# Shaping a nanobody against an MSP domain protein

The nanobody covers a surface built from β-strands and adjoining loops of an MSP domain-containing protein from Thermoprotei, where hydrophobic side chains lie among tyrosines and acidic residues. Every structure and binding outcome here is a computational prediction, not an experimental observation.

Target sequence: MGVPEISIERTRSGIRITNRSRDRVRIISVSLSYRYTVASTSSRSDQPYASRIGSEKSSLMRDLDPGSSIDIDFDLPEMLVSAEVVVERGKERHVVSRSFV

Starting binder: QLQLQESGPGLVKPSETLSLTCTVSGGPVVGLFSAASWIRQPPGKGLEWIGHIDHSVSTNYNPSLENRVTISVDTSKNQFSLKLSSVTAADTAVYYCARGGPLLLGQGYAPYRGQGTLVTVSS

Numbering is sequential along each chain, not by antibody convention. Each candidate modifies the current lead, initially the starting binder.

## Phe33→Lys and Arg99→Tyr

The binder's Phe33, in CDR1, nestles among target Val30, Leu32, Glu56, Lys57, Ser58, Ile72 and Phe74. Its Arg99, in CDR3, forms a salt bridge with target Asp75. Do these changes raise, lower or preserve predicted binding?

Result: They lower it. No reliable pose emerges. Burying a charge and losing the salt bridge could each contribute.

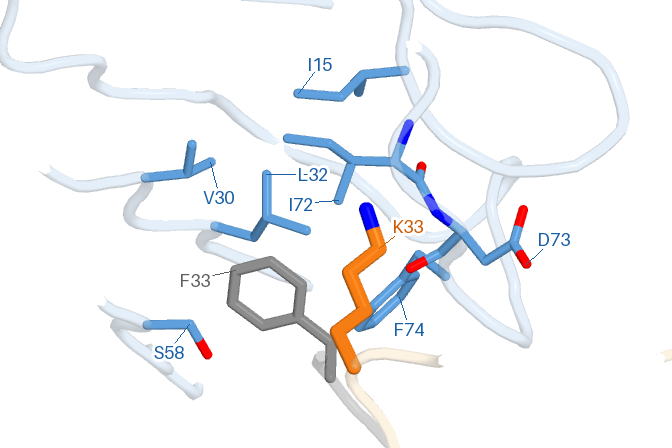
Phe33→Lys is overlaid on the lead's pose, with the old side chain gray, the new one orange, and target residues including Val30, Ile72 and Phe74 blue. Only one of the repeated predictions is pictured each time, with dashes for its possible hydrogen bonds; some don't hold up in repeat predictions, and the text doesn't count them.

## Phe33→Tyr

This change adds a hydroxyl to the binder ring that meets target Val30, Leu32 and Phe74. Is the candidate likely to gain or lose affinity?

Result: It is predicted to lose affinity. Its placement is uncertain, but the largely hydrophobic pocket probably accommodates a hydroxyl poorly.

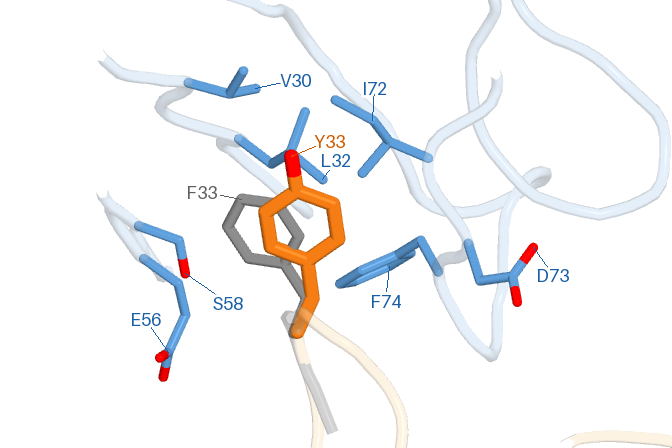
Phe33→Tyr is overlaid on the lead's pose near target Val30, Leu32 and Phe74.

## His55→Pro and Leu103→Pro

Binder His55, in CDR2, has no stable target contact. Leu103, in CDR3, touches target Tyr34 and Tyr36 and makes a backbone hydrogen bond to Glu56. Do these prolines leave binding better or worse?

Result: Worse, by prediction, with no dependable pose. Proline lacks a backbone NH and may break that bond, though a distorted CDR2 is also possible.

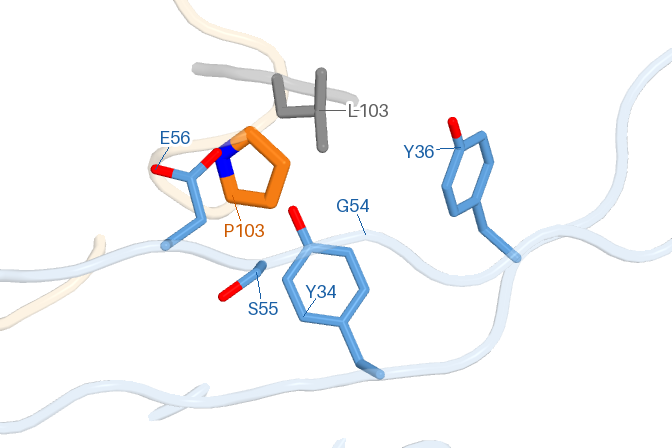
Leu103→Pro is overlaid on the lead's pose beside target Tyr34, Tyr36 and Glu56.

## Gln107→Asn and Tyr109→Leu

Both original CDR3 residues rest against target Tyr36. Does the binder bind better with these smaller side chains?

Result: No, predicted binding is about the same, and the current lead stays. Asn107 still meets Tyr36, while Leu109 only grazes target Tyr36 and Thr37. Neither original side chain appears essential.

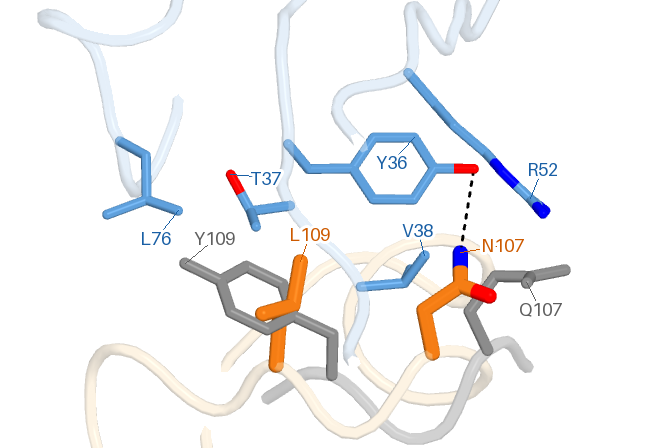
Gln107→Asn and Tyr109→Leu are shown near target Tyr36, Thr37 and Val38.

## Gly101→Glu

The binder's Gly101, in CDR3, makes no persistent target contact. What would you anticipate from glutamate here?

Result: A decline in predicted binding. The pose is unresolved, but repulsion from nearby target Glu56 is a plausible cause.

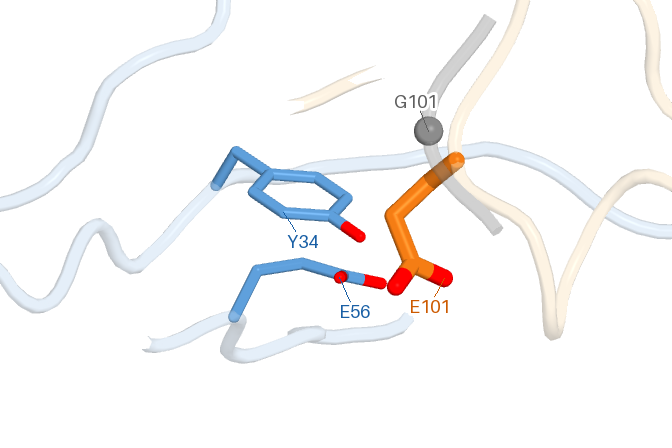
Gly101→Glu is overlaid on the lead's pose beside target Tyr34 and Glu56.

## Pro102→Asn

Pro102, in CDR3, brushes target Glu56. Does asparagine raise, lower or preserve binding?

Result: It preserves predicted binding and is not carried forward. Asn102 gains a backbone hydrogen bond to Glu56, while binder Leu32 loses its bond to target Ser58. The two effects may cancel.

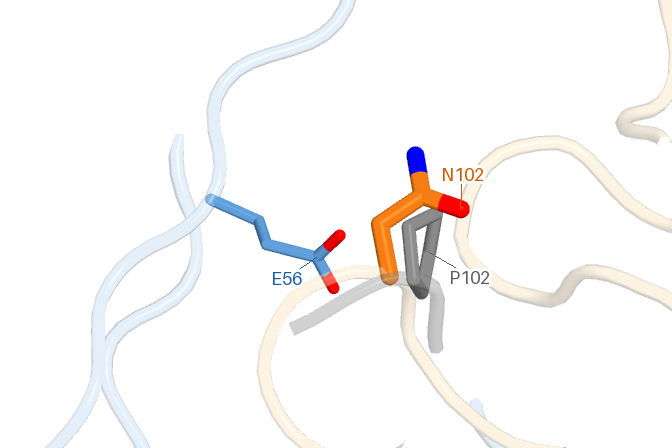
Pro102→Asn is shown beside target Glu56.

## Phe33→Tyr and Leu103→Gly

Binder Phe33 occupies the hydrophobic pocket, and Leu103 contacts target Tyr34, Tyr36 and Glu56. Is affinity likely to rise or fall with both replaced?

Result: It is expected to fall, and no convincing pose is found. Tyr33 is already unfavorable alone, so the effect of removing the leucine side chain remains unknown.

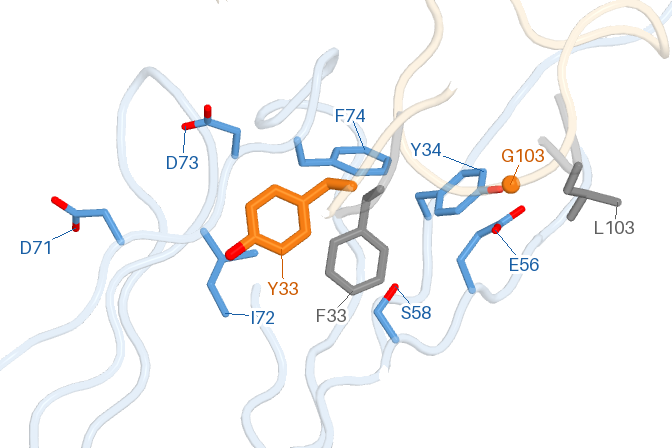
Phe33→Tyr and Leu103→Gly are overlaid on the lead's pose near target Tyr34, Glu56 and Phe74.

## Ser34→Thr and Gly100→Asn

Ser34 in CDR1 and Gly100 in CDR3 each lightly touch target Asp75. Does this candidate bind better or worse than the current lead?

Result: Worse, in the model. The new contacts are uncertain. Either larger residue might crowd the area around Asp75.

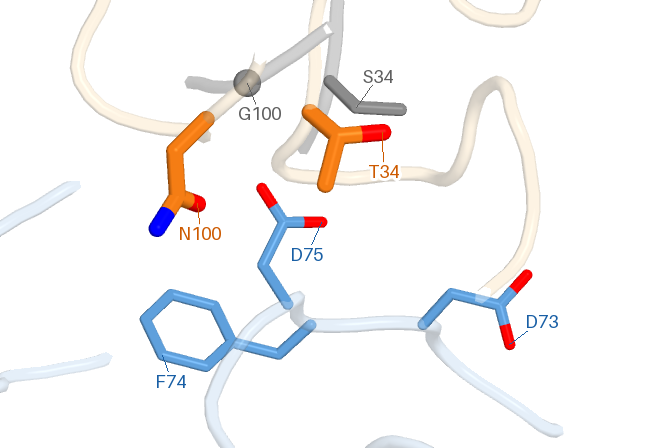
Ser34→Thr and Gly100→Asn are shown with target Asp73, Phe74 and Asp75.

## Phe33→Trp and Arg99→Ser

Binder Phe33 sits against target Ile72 and Phe74, among others, while Arg99 pairs with target Asp75. Is binding better with a larger ring at 33 and a small neutral residue at 99?

Result: No, it is predicted to be worse. The candidate has no trustworthy pose. Tryptophan may overfill the pocket, and serine cannot supply the salt bridge.

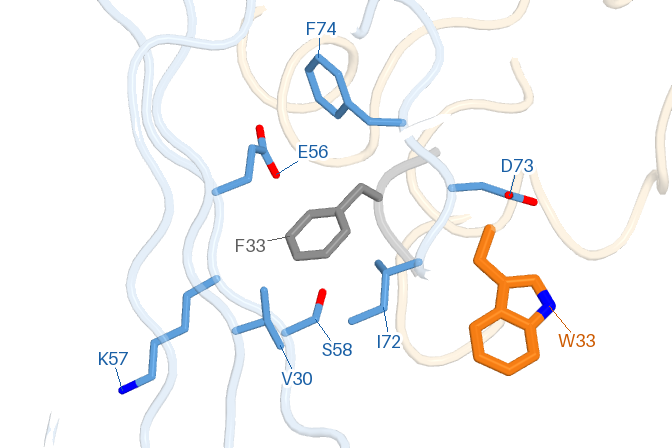
Phe33→Trp is overlaid on the lead's pose near target Val30, Ile72 and Phe74.

## Phe33→Ser

Here a small polar group replaces the binder ring that reaches target Val30, Leu32, Ile72 and Phe74. What outcome would you expect?

Result: A predicted decline. Although the bound arrangement is unclear, serine probably leaves the hydrophobic pocket unfilled.

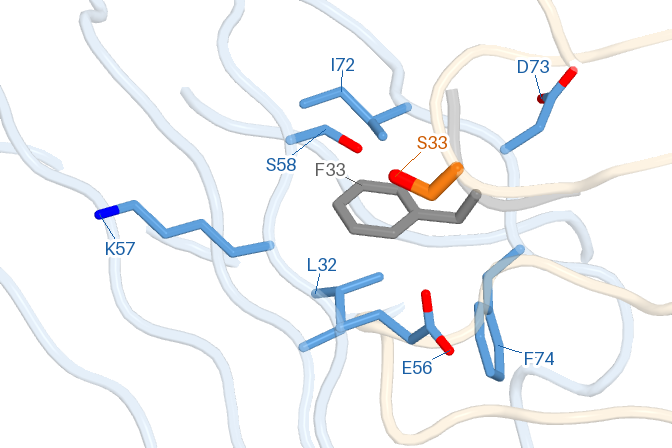
Phe33→Ser is overlaid on the lead's pose near target Leu32, Ile72 and Phe74.

## Gly106→Arg and Pro111→Ser

In CDR3, Gly106 has no lasting target contact, and Pro111 lies against target Leu76. Does this pair raise, lower or preserve binding?

Result: It raises predicted binding, and the candidate becomes the current lead. Ser111 meets target Asp75 instead, while Arg106 finds no consistent partner. Binder Tyr109 picks up target Val38, and binder Gln107 leaves target Tyr36. These contacts do not clearly explain the gain or show which change provides it.

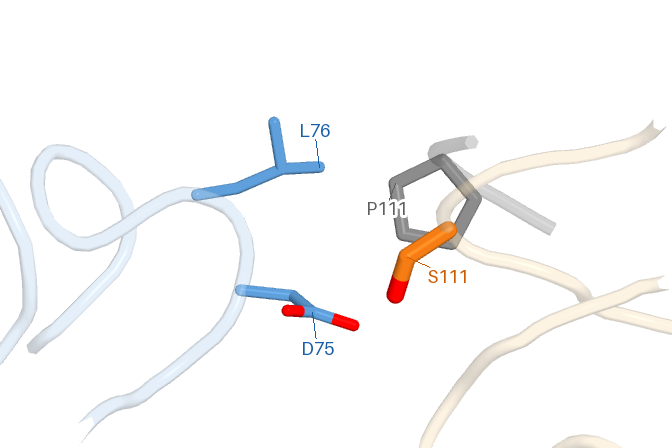
Pro111→Ser is shown with target Asp75 and Leu76.

## Pro28→Tyr and Leu32→Asp

In CDR1, Pro28 skims target Asp73. The binder's Leu32 lies on target Ser58, Leu60 and Ile72, with a backbone hydrogen bond to Ser58. Is this candidate likely to gain or lose affinity?

Result: It is expected to lose affinity. Asp32 keeps the hydrogen bond but gives up the packing, and Tyr28 makes no stable contact. Putting a charge against a hydrophobic patch is the likelier cause, though neither change is tested alone.

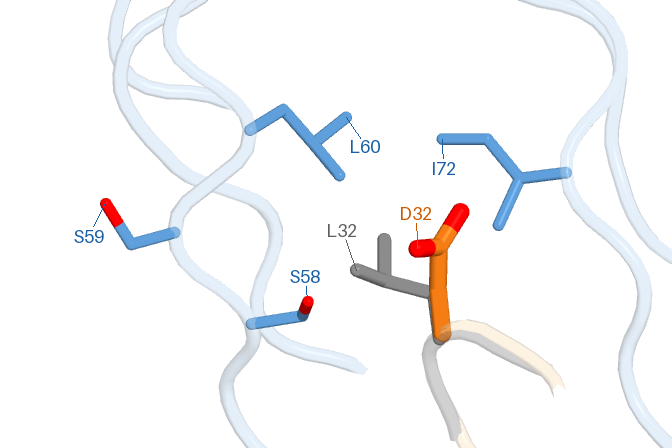
The binder's Leu32→Asp is shown near target Ser58, Leu60 and Ile72.

## Ser111→Ala

Binder Ser111 touches target Asp75, and this change removes its hydroxyl. Is binding better or worse than for the current lead?

Result: Far better, by prediction, making this the current lead. Ala111 contacts both Asp75 and Leu76 of the target. Binder Leu103 and Gln107 now meet target Tyr36, and binder Tyr109 trades its contact with target Val38 for a hydrogen bond to the Thr37 backbone. A methyl group probably suits Leu76 better than a hydroxyl does, and may let CDR3 settle more closely.

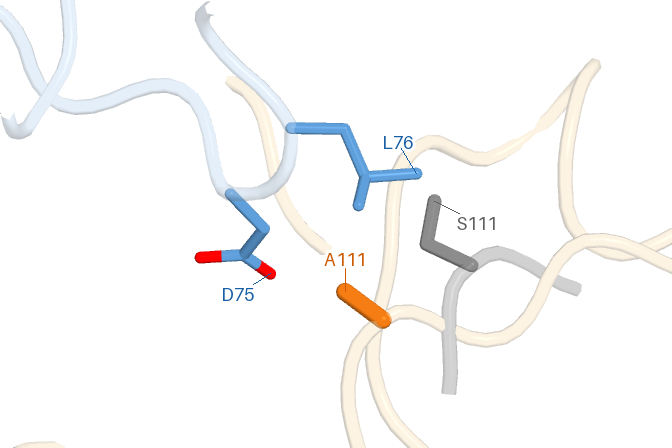
Ser111→Ala is shown with target Asp75 and Leu76.

## Phe33→Leu and Arg99→Tyr

Binder Phe33 still contacts target Val30, Leu32, Ile72 and the strand from Glu56 to Ser58, and Arg99 still pairs with target Asp75. Does the binder do better with these replacements?

Result: No, predicted binding is far worse, without a reliable pose. Leucine is hydrophobic but may fill the pocket less well than a flat ring, and tyrosine removes the positive charge. Their shares of the loss cannot be separated.

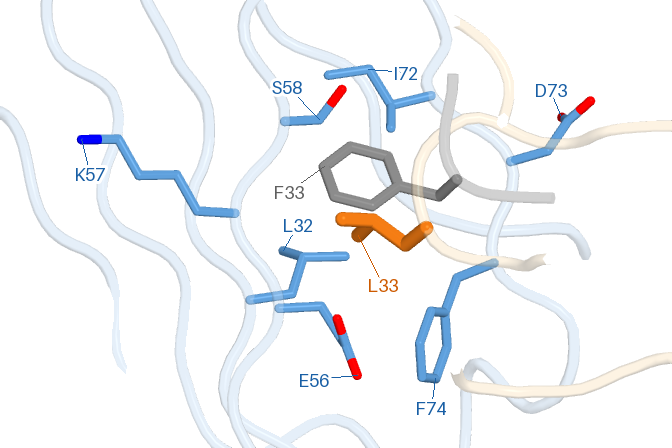
Phe33→Leu is shown near target Leu32, Ile72 and Phe74.

## Gly101→Pro and Tyr109→Leu

Binder Gly101 has no regular target partner. Tyr109 lies against target Tyr36 and Met79 and hydrogen-bonds to Thr37. What would you anticipate from changing both?

Result: A predicted improvement, and both changes join the current lead. Pro101 fits against target Tyr34, Glu56 and Phe74, while Leu109 retains only Tyr36. Binder Leu103 gains contact with target Gly54, and binder Gln107 hydrogen-bonds to target Tyr36. Proline plausibly fills unused space and stiffens the loop, but no candidate isolates it.

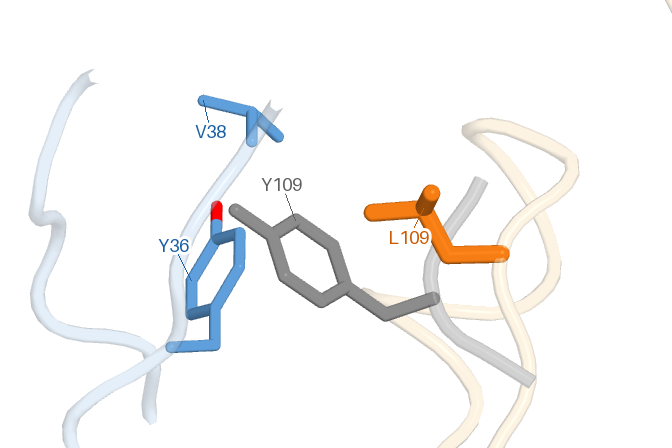
Tyr109→Leu is shown near target Tyr36 and Val38, with the previous binder overlaid on the new pose.

## Val57→Gly and Leu103→Pro

Val57, in CDR2, makes no sustained target contact. Binder Leu103 touches target Gly54 and forms a backbone hydrogen bond with Glu56. Do these changes raise, lower or preserve binding?

Result: They lower predicted binding. Pro103 contacts target Tyr34 and Gly54, but the backbone bond disappears. Binder Pro101 also loses target Glu56, and binder Gln107 loses its hydrogen bond to target Tyr36. Proline's missing NH would explain both candidates carrying Pro103, although each includes another change.

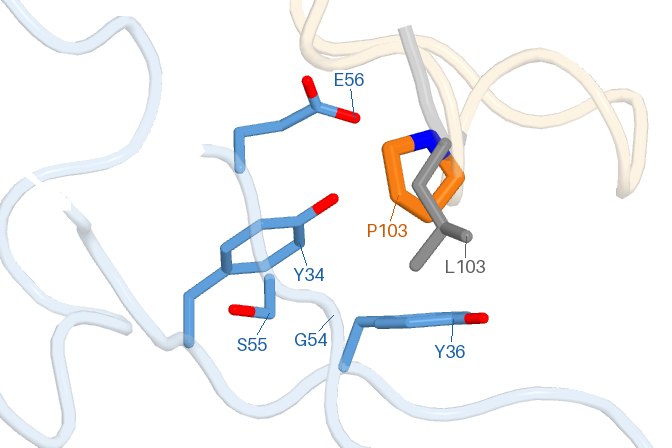
Leu103→Pro is shown with target Tyr34, Tyr36, Gly54 and Glu56.

## What this target wants from a binder

The best design carries Gly101→Pro, Gly106→Arg, Tyr109→Leu and Pro111→Ala. It is predicted to bind far better than the start, with a confidently modelled interface.

Final binder: QLQLQESGPGLVKPSETLSLTCTVSGGPVVGLFSAASWIRQPPGKGLEWIGHIDHSVSTNYNPSLENRVTISVDTSKNQFSLKLSSVTAADTAVYYCARGPPLLLRQGLAAYRGQGTLVTVSS

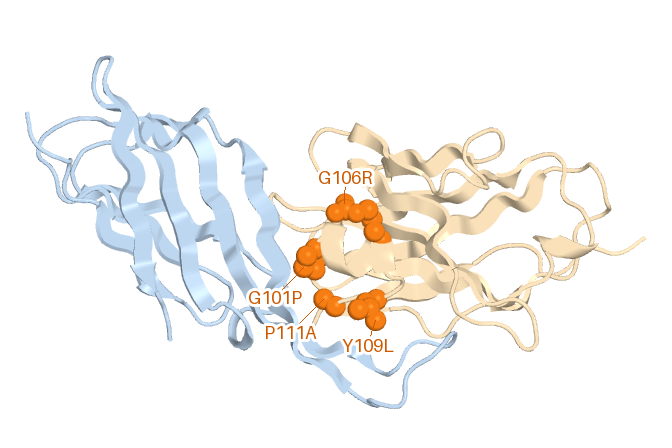
The final complex shows the target in pale blue, the binder in pale orange, and side chains that differ from the start as orange spheres.

In CDR1, the predictions favor phenylalanine at 33 for the pocket lined by target Val30, Leu32, Ile72 and Phe74, and a hydrophobic leucine at 32 against target Leu60 and Ile72. Around target Asp75, they favor a positive Arg99, a small hydrogen-bonding Ser34 and, most clearly, a small nonpolar Ala111 that also reaches target Leu76.

Along CDR3, the favored design places Pro101 against target Tyr34 and Phe74 and keeps the backbone bond from Leu103 to target Glu56. Binder Leu104, Gln107 and Leu109 cover target Tyr36, with some apparent latitude at 107 and 109.

The predictions argue against tyrosine or serine at binder position 33 and glutamate at 101. Less directly, from paired changes, they discourage other replacements of Phe33, aspartate at 32, proline at 103, added bulk at 34 and 100, and losing the charge at 99.